Scientist: The target is a carboxypeptidase family protein from Alphaproteobacteria: MIRPALVLLLLGLSAGITQAQSPSATISGELSYPSDHIPQDLRICAISLLTREGICTSRKTRRGRVTRYELKVPPGSYHVHATTAEWDGPPAYYSEFVTCGLDIKCPSHKPIAVTVKAGERRDGVHPGDWYAN

The starting nanobody, numbered sequentially along its chain, is: QVQLQESGGGLVQPGGSLRLSCAASGSISNVLAMGWYRQTPGNQRELVATITITGNSIYADSLKGRFTISRENAENTVYLQMNSLKPEDTAIYYCKYLTLREDGRFEEYWGQGTQVTVSS

Co-folded model of the target and the binder:
């Protein structure tokens, strides 16, 4: 049985690219929470649309008043959400409500699929839809 | 101009209950969350509870189970039911509304505060 990861490393997507490491992509964005703080245990997950497995982090980086996250993930398509133990509602997704500007006139809270290729850096993925039901 | 009007504070014995109310006078667009904070002299305001426009709530850990936040669906009114009150709950209680401005920035509206005193 041919391993998919090995085939991907050998298929010449690597023209000029080293094959020393598994290919990965980076998803990043800003964090928010409907309170006066970002919870210490806030956890950001990229959930694979293919496998339903999650890759998660609780690591946060603060730059001034903005708090951010970064996830390294295999190439693929993901839903990205945030959770915390104190929150008893649904996970906060990167959703159409976020990209519409968190405006109550926006009609949709549908999670947005984030598709990333090997080596890609995809910023602007803000799992901030705390306002879905 | 929008004004927040708090009510329901007062003096109560330990073990007693109070229900705080907060209503907005005037039009507030794009309210995302409403909440309650409290403050004692010389200390920073601390979160008591927040409720979102969809009814999801956040509580300070020490208050969960004794305090319940709720809202009216049709109005911008938020309530705080406070049960099993203790002397350490004595504080000024403020309501807060979190809104999103048309320019994309969050804006907070704060009430004037209502005194809650728990004393025998």
């Amino acid at each position: 049985m041919i391993r998919p990861a090995l085939v991907l490393l050998l298929l010449g997507l690597s023209a000029g690219i080293t094959q020393a490491q598994s290919p990965s992509a980076t998803i990043s964005g800003e964090l928010s929470y409907p309170s006066d703080h970002i919870p210490q245990d806030l956890r950001i997950c990229a959930i694979s649309l293919l496998t339903r497995e999650g890759i998660c982090t609780s690591r946060k980086t603060r730059r001034g008043r903005v708090t951010r996250y970064e996830l390294k993930v295999p190439p693929g398509s993901y839903h990205v959400h945030a959770t915390t133990a104190e929150w008893d509602g649904p996970p906060a997704y990167y959703s159409e409500f976020v990209t519409c500007g968190l405006d109550i006139k926006c009609p949709s809270h549908k999670p947005i699929a984030v598709t990333v290729k090997a080596g890609e850096r995809r910023d602007g993925v803000h799992p901030g839809d705390w306002y879905a039901n | 101009q929008v004004q927040l009007q708090e009510s329901g504070g007062g003096l109560v014995q330990p073990g007693g209950s109070l229900r705080l109310s907060c209503a907005a006078s005037g039009s507030i667009s794009n309210v995302l969350a409403m909440g309650w904070y409290r403050q004692t002299p010389g200390n920073q305001r601390e979160l008591v509870a927040t409720i979102t426009i969809t009814g999801n709530s956040i509580y300070a850990d020490s208050l969960k189970g004794r305090f319940t936040i709720s809202r009216e669906n049709a109005e911008n009114t938020v309530y705080l039911q406070m049960n099993s009150l203790k002397p350490e709950d004595t504080a000024i209680y403020y309501c807060k509304y979190l809104t999103l401005r048309e320019d994309g920035r969050f804006e907070e509206y704060w009430g004037q505060g209502t005194q809650v005193t728990v004393s025998s």

Nothing here is measured; every structure and effect on binding is a model's prediction.

The first candidate is T52R in CDR2. What does the nanobody's Thr52 touch, and how does arginine fare?

Colleague: Thr52 rests against the target's Pro34, Trp87 and Tyr131. The change is expected to hurt badly, and the model finds no reliable placement for the nanobody. A long, charged side chain probably cannot fit where compact threonine sits among those rings.

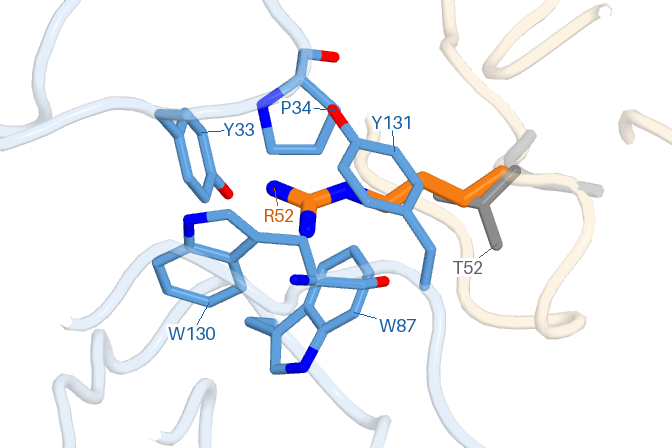
T52R overlaid on the starting pose, with the old side chain gray, the new one orange, and target residues including Pro34, Trp87 and Tyr131 blue. The close-ups each come from a single predicted structure, whose polar contacts are dashed; the text goes by what most predictions agree on, which may be fewer bonds.

Scientist: What about S57P, also in CDR2?

Colleague: Ser57 only grazes the target's Asp88. This candidate is a much poorer predicted binder, with no dependable pose. Lost contact hardly explains that. Proline restricts the backbone and removes its amide hydrogen, so it may distort the stretch carrying the nanobody's Asn56 and Ile58.

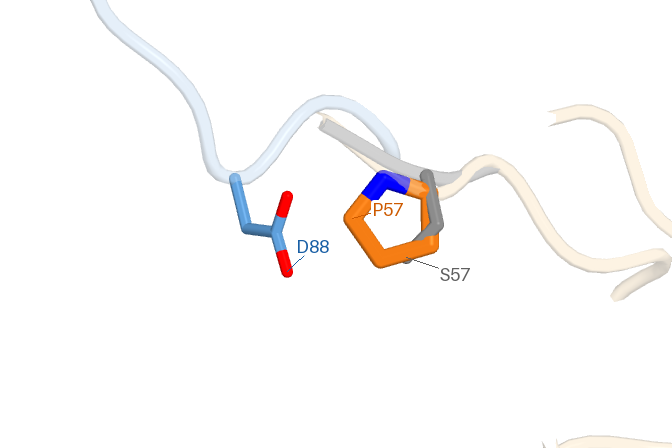
S57P overlaid on the starting pose, beside the target's Asp88.

Scientist: How does L32A in CDR1 do?

Colleague: The nanobody's Leu32 lies against the target's Tyr131. With alanine it is far less likely to bind, by the model, and its position on the target becomes uncertain. A methyl group presumably leaves empty the hydrophobic space that leucine fills.

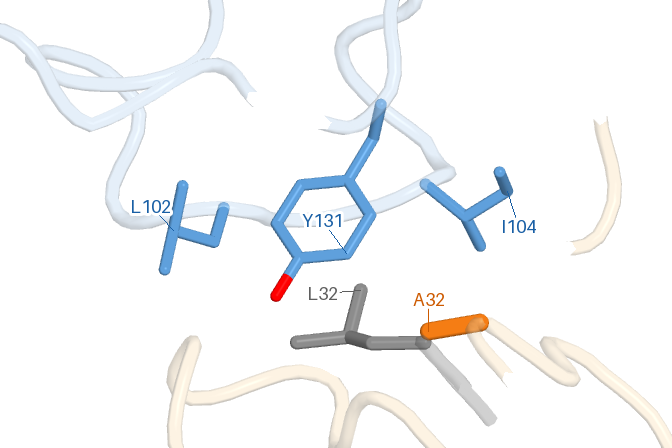
L32A with the target's Leu102, Ile104 and Tyr131.

Scientist: And N56K, back in CDR2?

Colleague: Asn56 leans on the target's Trp87. Lysine is expected to hurt severely, and no convincing complex emerges. Its positive charge or long reach may suit this spot poorly, though there are no reliable contacts to confirm either. The starting design remains the template, our best so far.

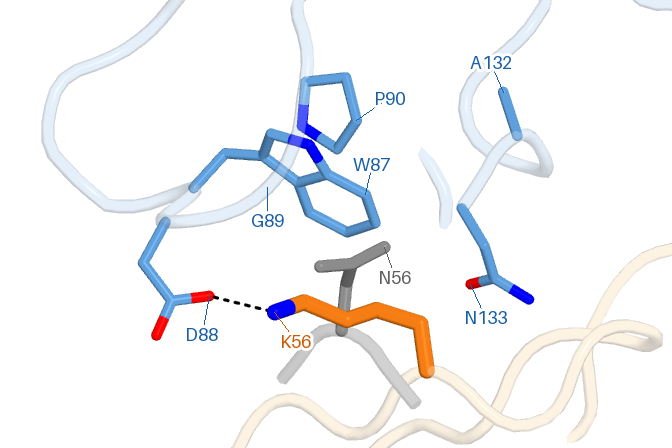
N56K near the target's Trp87, Asp88, Gly89 and Pro90.

Scientist: What happens with D103G in CDR3?

Colleague: The nanobody's Asp103 has no consistent contact with the target. The candidate is a better predicted binder and becomes the template. Glycine makes no lasting contact either, so the interface offers no explanation. It may ease a turn in the loop, or remove an unfavorable negative charge.

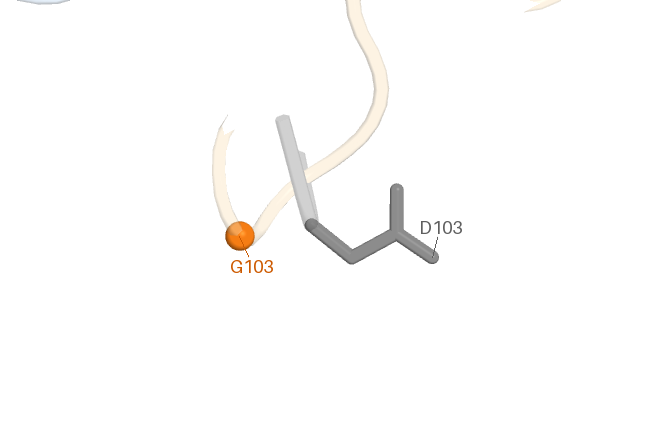
D103G, with no target residue near enough to draw.

Scientist: On that template, what does L100A do?

Colleague: Leu100, in CDR3, touches the target's Gly101 and Leu102. Alanine is expected to help, and it is carried forward. It keeps the contact with Leu102, while the nanobody's Phe106 now reaches the target's Ser32. Less bulk may let the loop settle more comfortably against the surface.

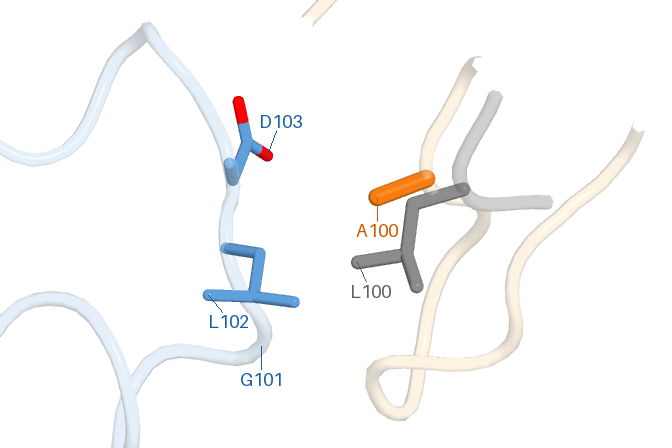
L100A with the target's Gly101, Leu102 and Asp103.

Scientist: How about the pair E102P/E108S?

Colleague: Neither of these CDR3 glutamates touches the target consistently. With both replaced, the nanobody is more likely to bind, by the model, so the pair joins the template. The new residues also lack steady contacts. Proline may stiffen the loop, and shedding negative charge may suit a target patch that includes aspartates, but neither change can be credited alone.

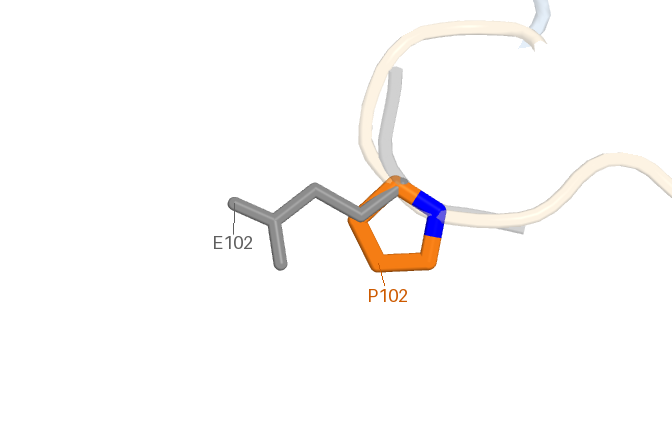
The E102P change, with no target residue within drawing range.

Scientist: What of F106M, in the same loop?

Colleague: The nanobody's Phe106 sits against the target's Ser32 and Leu102. Predicted binding is about the same, and the template stays. Methionine holds on to Leu102 but not Ser32, which suggests that hydrophobic contact with the leucine matters more than having a ring.

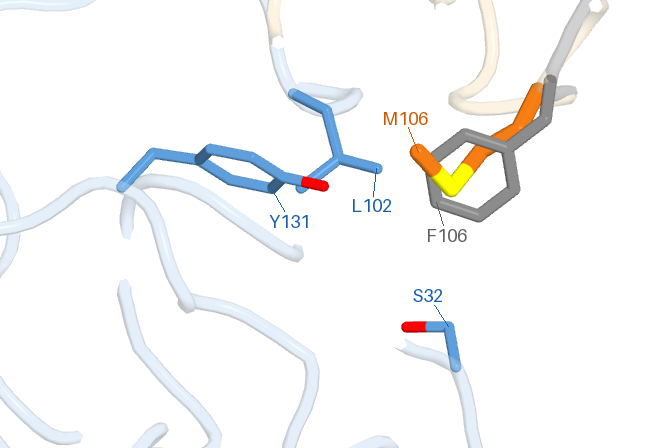
F106M with the target's Ser32, Leu102 and Tyr131.

Scientist: Returning to CDR1, how does L32S fare?

Colleague: In the current template, Leu32 nestles among the target's Phe97, Leu102 and Tyr131. Serine makes a far poorer predicted binder. It merely brushes Tyr131, and the nanobody shifts. Its Asn30 loses hydrogen bonds to the backbone of the target's Leu102 and Ile104, and its framework Tyr37 trades a hydrogen bond to the backbone of the target's Asp36 for one to that side chain. Leucine appears to anchor the whole arrangement in a way a small polar residue cannot.

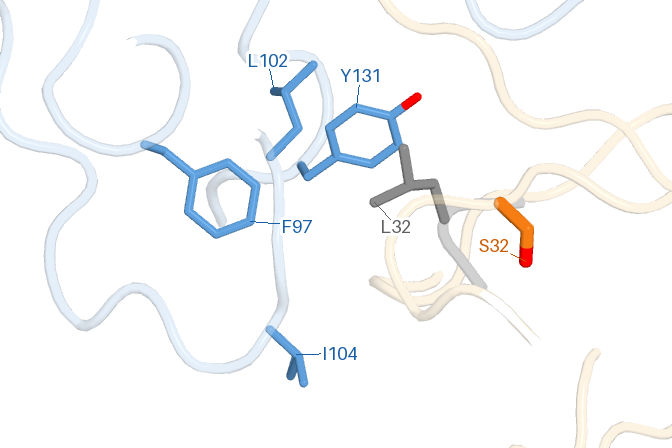
L32S with the target's Phe97, Leu102, Ile104 and Tyr131.

Scientist: What does G104M do in CDR3?

Colleague: The nanobody's Gly104 only skims the target's Gly101 and Leu102. Methionine is expected to make little difference and is not kept. It does lie against the target's Leu102 and His126, but ordering a flexible side chain may cost about what that contact gains.

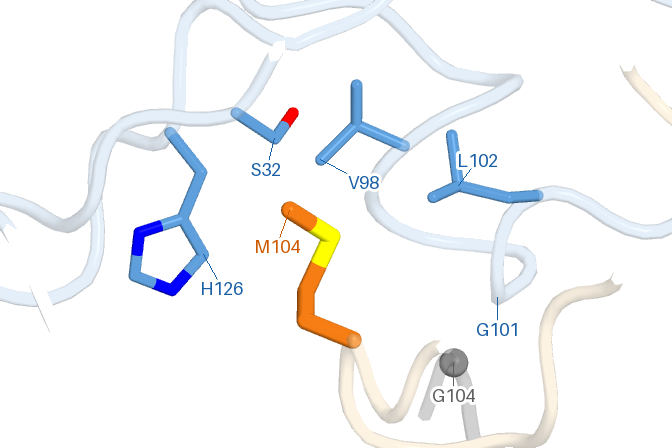
G104M near target residues including Gly101, Leu102 and His126.

Scientist: And N56I?

Colleague: The template's Asn56 still rests on the target's Trp87. By the model, this candidate is about as likely to bind, so asparagine stays. Isoleucine keeps Trp87 and also touches the target's Gly89. Asparagine's polar amide therefore seems dispensable, and lysine's result is unlikely to reflect its loss alone.

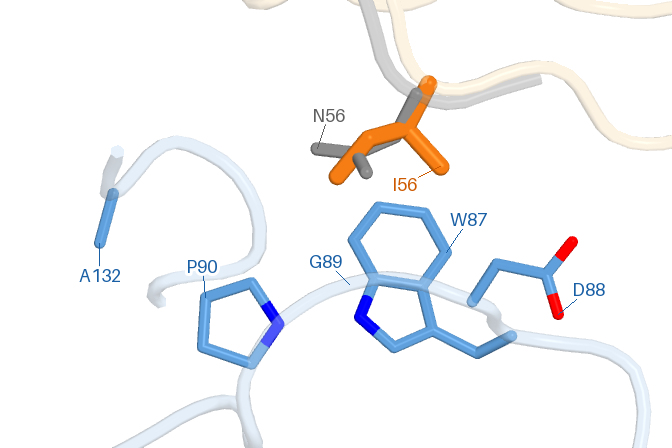
N56I with target residues including Trp87 and Gly89.

Scientist: What about L32W?

Colleague: This replaces the leucine held by the target's Phe97, Leu102 and Tyr131. Tryptophan is expected to hurt greatly, leaving no trustworthy pose. Its rigid double ring is probably too large. Taken with alanine and serine, that suggests the site needs a close fit as well as hydrophobic character.

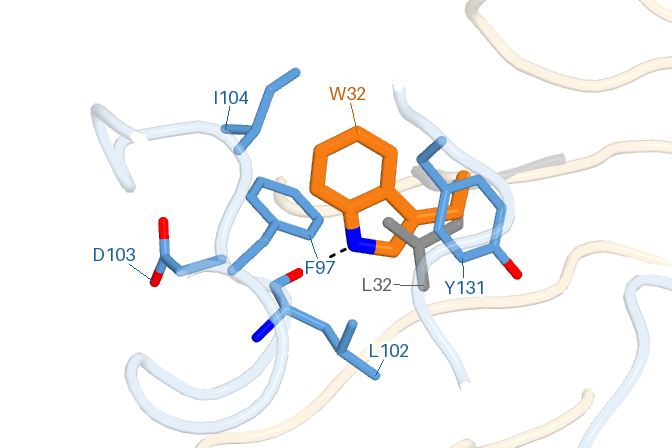
L32W among target residues including Phe97, Leu102 and Tyr131.

Scientist: How does L32Y/N56R turn out?

Colleague: Leu32 meets that same hydrophobic cluster, while Asn56 meets the target's Trp87. The candidate is much less likely to bind, by the model, and cannot be placed with confidence. Tyrosine may crowd the cluster as tryptophan seems to, and arginine brings a long positive side chain as lysine does. Either or both could be responsible.

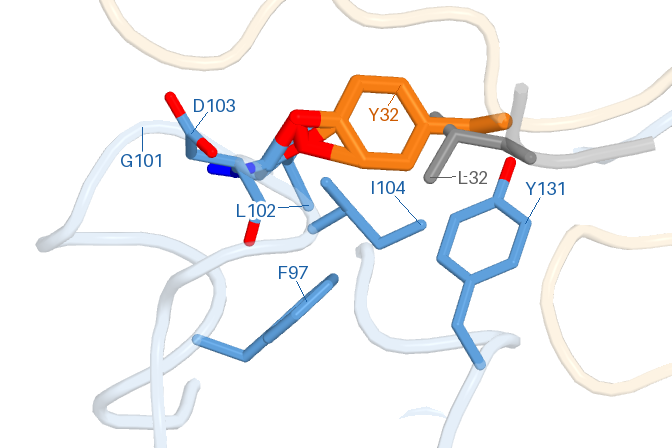
The L32Y change with target residues including Phe97, Leu102 and Tyr131.

Scientist: And I58L/L98G?

Colleague: Ile58 in CDR2 touches the target's Tyr33, Pro34 and Trp87, and Leu98 in CDR3 also touches Pro34. Together the changes give a poorer predicted binder and are dropped. Leu58 keeps Tyr33 and Trp87 but loses Pro34, and Gly98 has no stable contact. The nanobody's Phe106 also comes away from the target's Ser32 and Leu102. Uncovering Pro34 and loosening CDR3 are plausible causes, though the two changes cannot be separated.

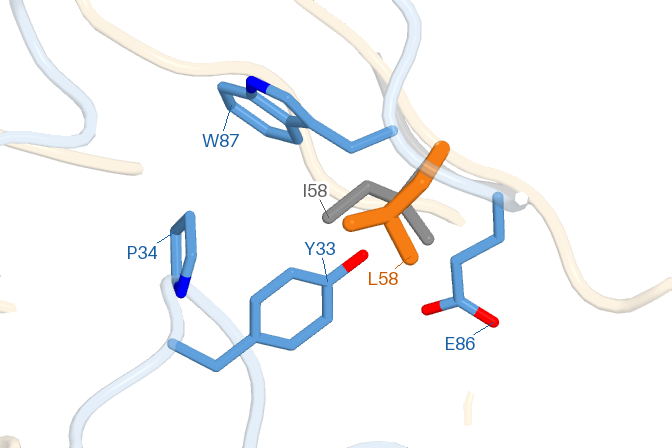
The I58L change with the target's Tyr33, Pro34, Glu86 and Trp87.

Scientist: What happens with A100N?

Colleague: The template's Ala100 touches the target's Leu102. Asparagine is expected to hurt, so alanine stays. Yet Asn100 keeps that contact and hydrogen-bonds to the backbone of the target's Gly101, while the nanobody's Asn30 gains contact with the target's Ile104. The contacts alone don't explain the result. Since alanine also outperforms leucine, space may be tight, and pulling an amide out of water may cost more than the bond returns.

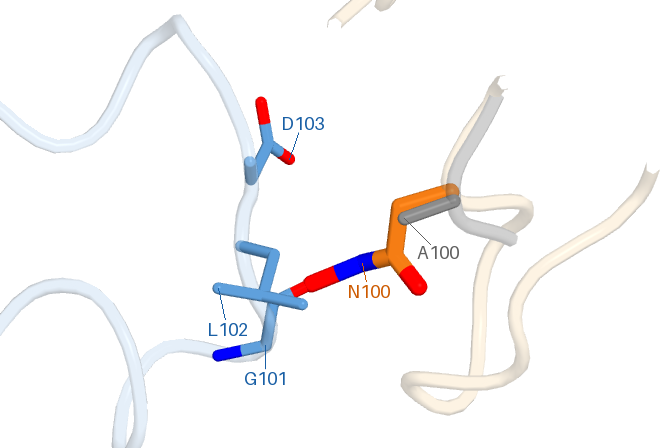
A100N with the target's Gly101, Leu102 and Asp103.

Scientist: How does N56F do?

Colleague: Asn56 again starts out against the target's Trp87. Phenylalanine gives a comparable predicted binder, and the template is unchanged. The ring spreads across the target's Trp87, Asp88, Gly89 and Pro90 without a clear benefit. As bulk is tolerated here, charge looks the likelier trouble with lysine.

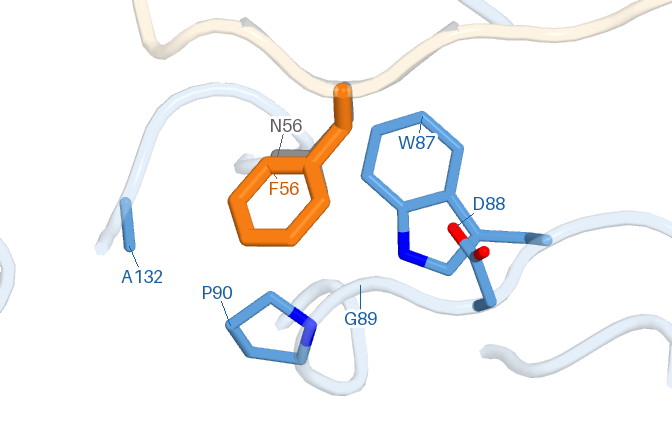
N56F with target residues including Trp87, Asp88, Gly89 and Pro90.

Scientist: Which design comes out best overall?

Colleague: The template carrying L100A/E102P/D103G/E108S, all in CDR3. It is a far better predicted binder than the starting nanobody, with a confidently modelled interface.

Its sequence is: QVQLQESGGGLVQPGGSLRLSCAASGSISNVLAMGWYRQTPGNQRELVATITITGNSIYADSLKGRFTISRENAENTVYLQMNSLKPEDTAIYYCKYLTARPGGRFESYWGQGTQVTVSS

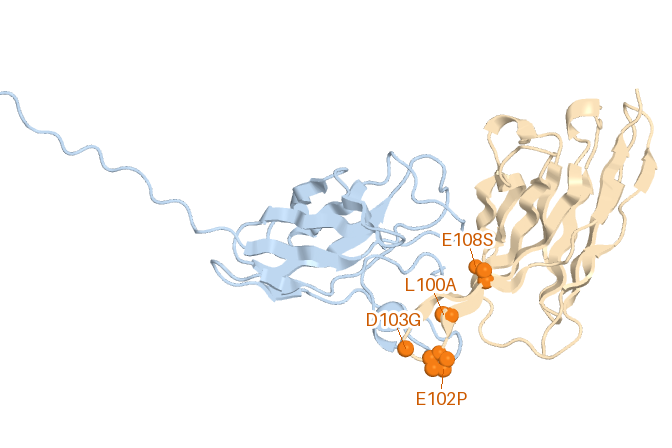
The final complex, with the target pale blue, the nanobody pale orange and the changed side chains as orange spheres.

Scientist: So what does this target want from a binder?

Colleague: The predictions favor closely fitted, uncharged side chains against a site made mostly of loops. In CDR1, they favor Leu32 among the target's Phe97, Leu102 and Tyr131, with Asn30 hydrogen-bonding to the backbone of the target's Leu102 and Ile104.

In CDR2, they favor compact Thr52 against the target's Pro34, Trp87 and Tyr131, with the nanobody's Ile53 and Thr54 also covering Tyr131. Position 56 accepts asparagine, isoleucine or phenylalanine against Trp87. The nanobody's Ile58 and Leu98 are best retained together around the target's Pro34, while framework Tyr37 holds the target's Asp36.

In CDR3, they favor a small residue at 100 and a hydrophobic one at 106, both meeting the target's Leu102, and fewer acidic residues in the parts that make no steady contact.

They argue against shrinking or enlarging the nanobody's Leu32, and against arginine at 52, lysine at 56 and proline at 57. Extra contact at 56 or 104, or an added hydrogen bond at 100, brings no predicted gain.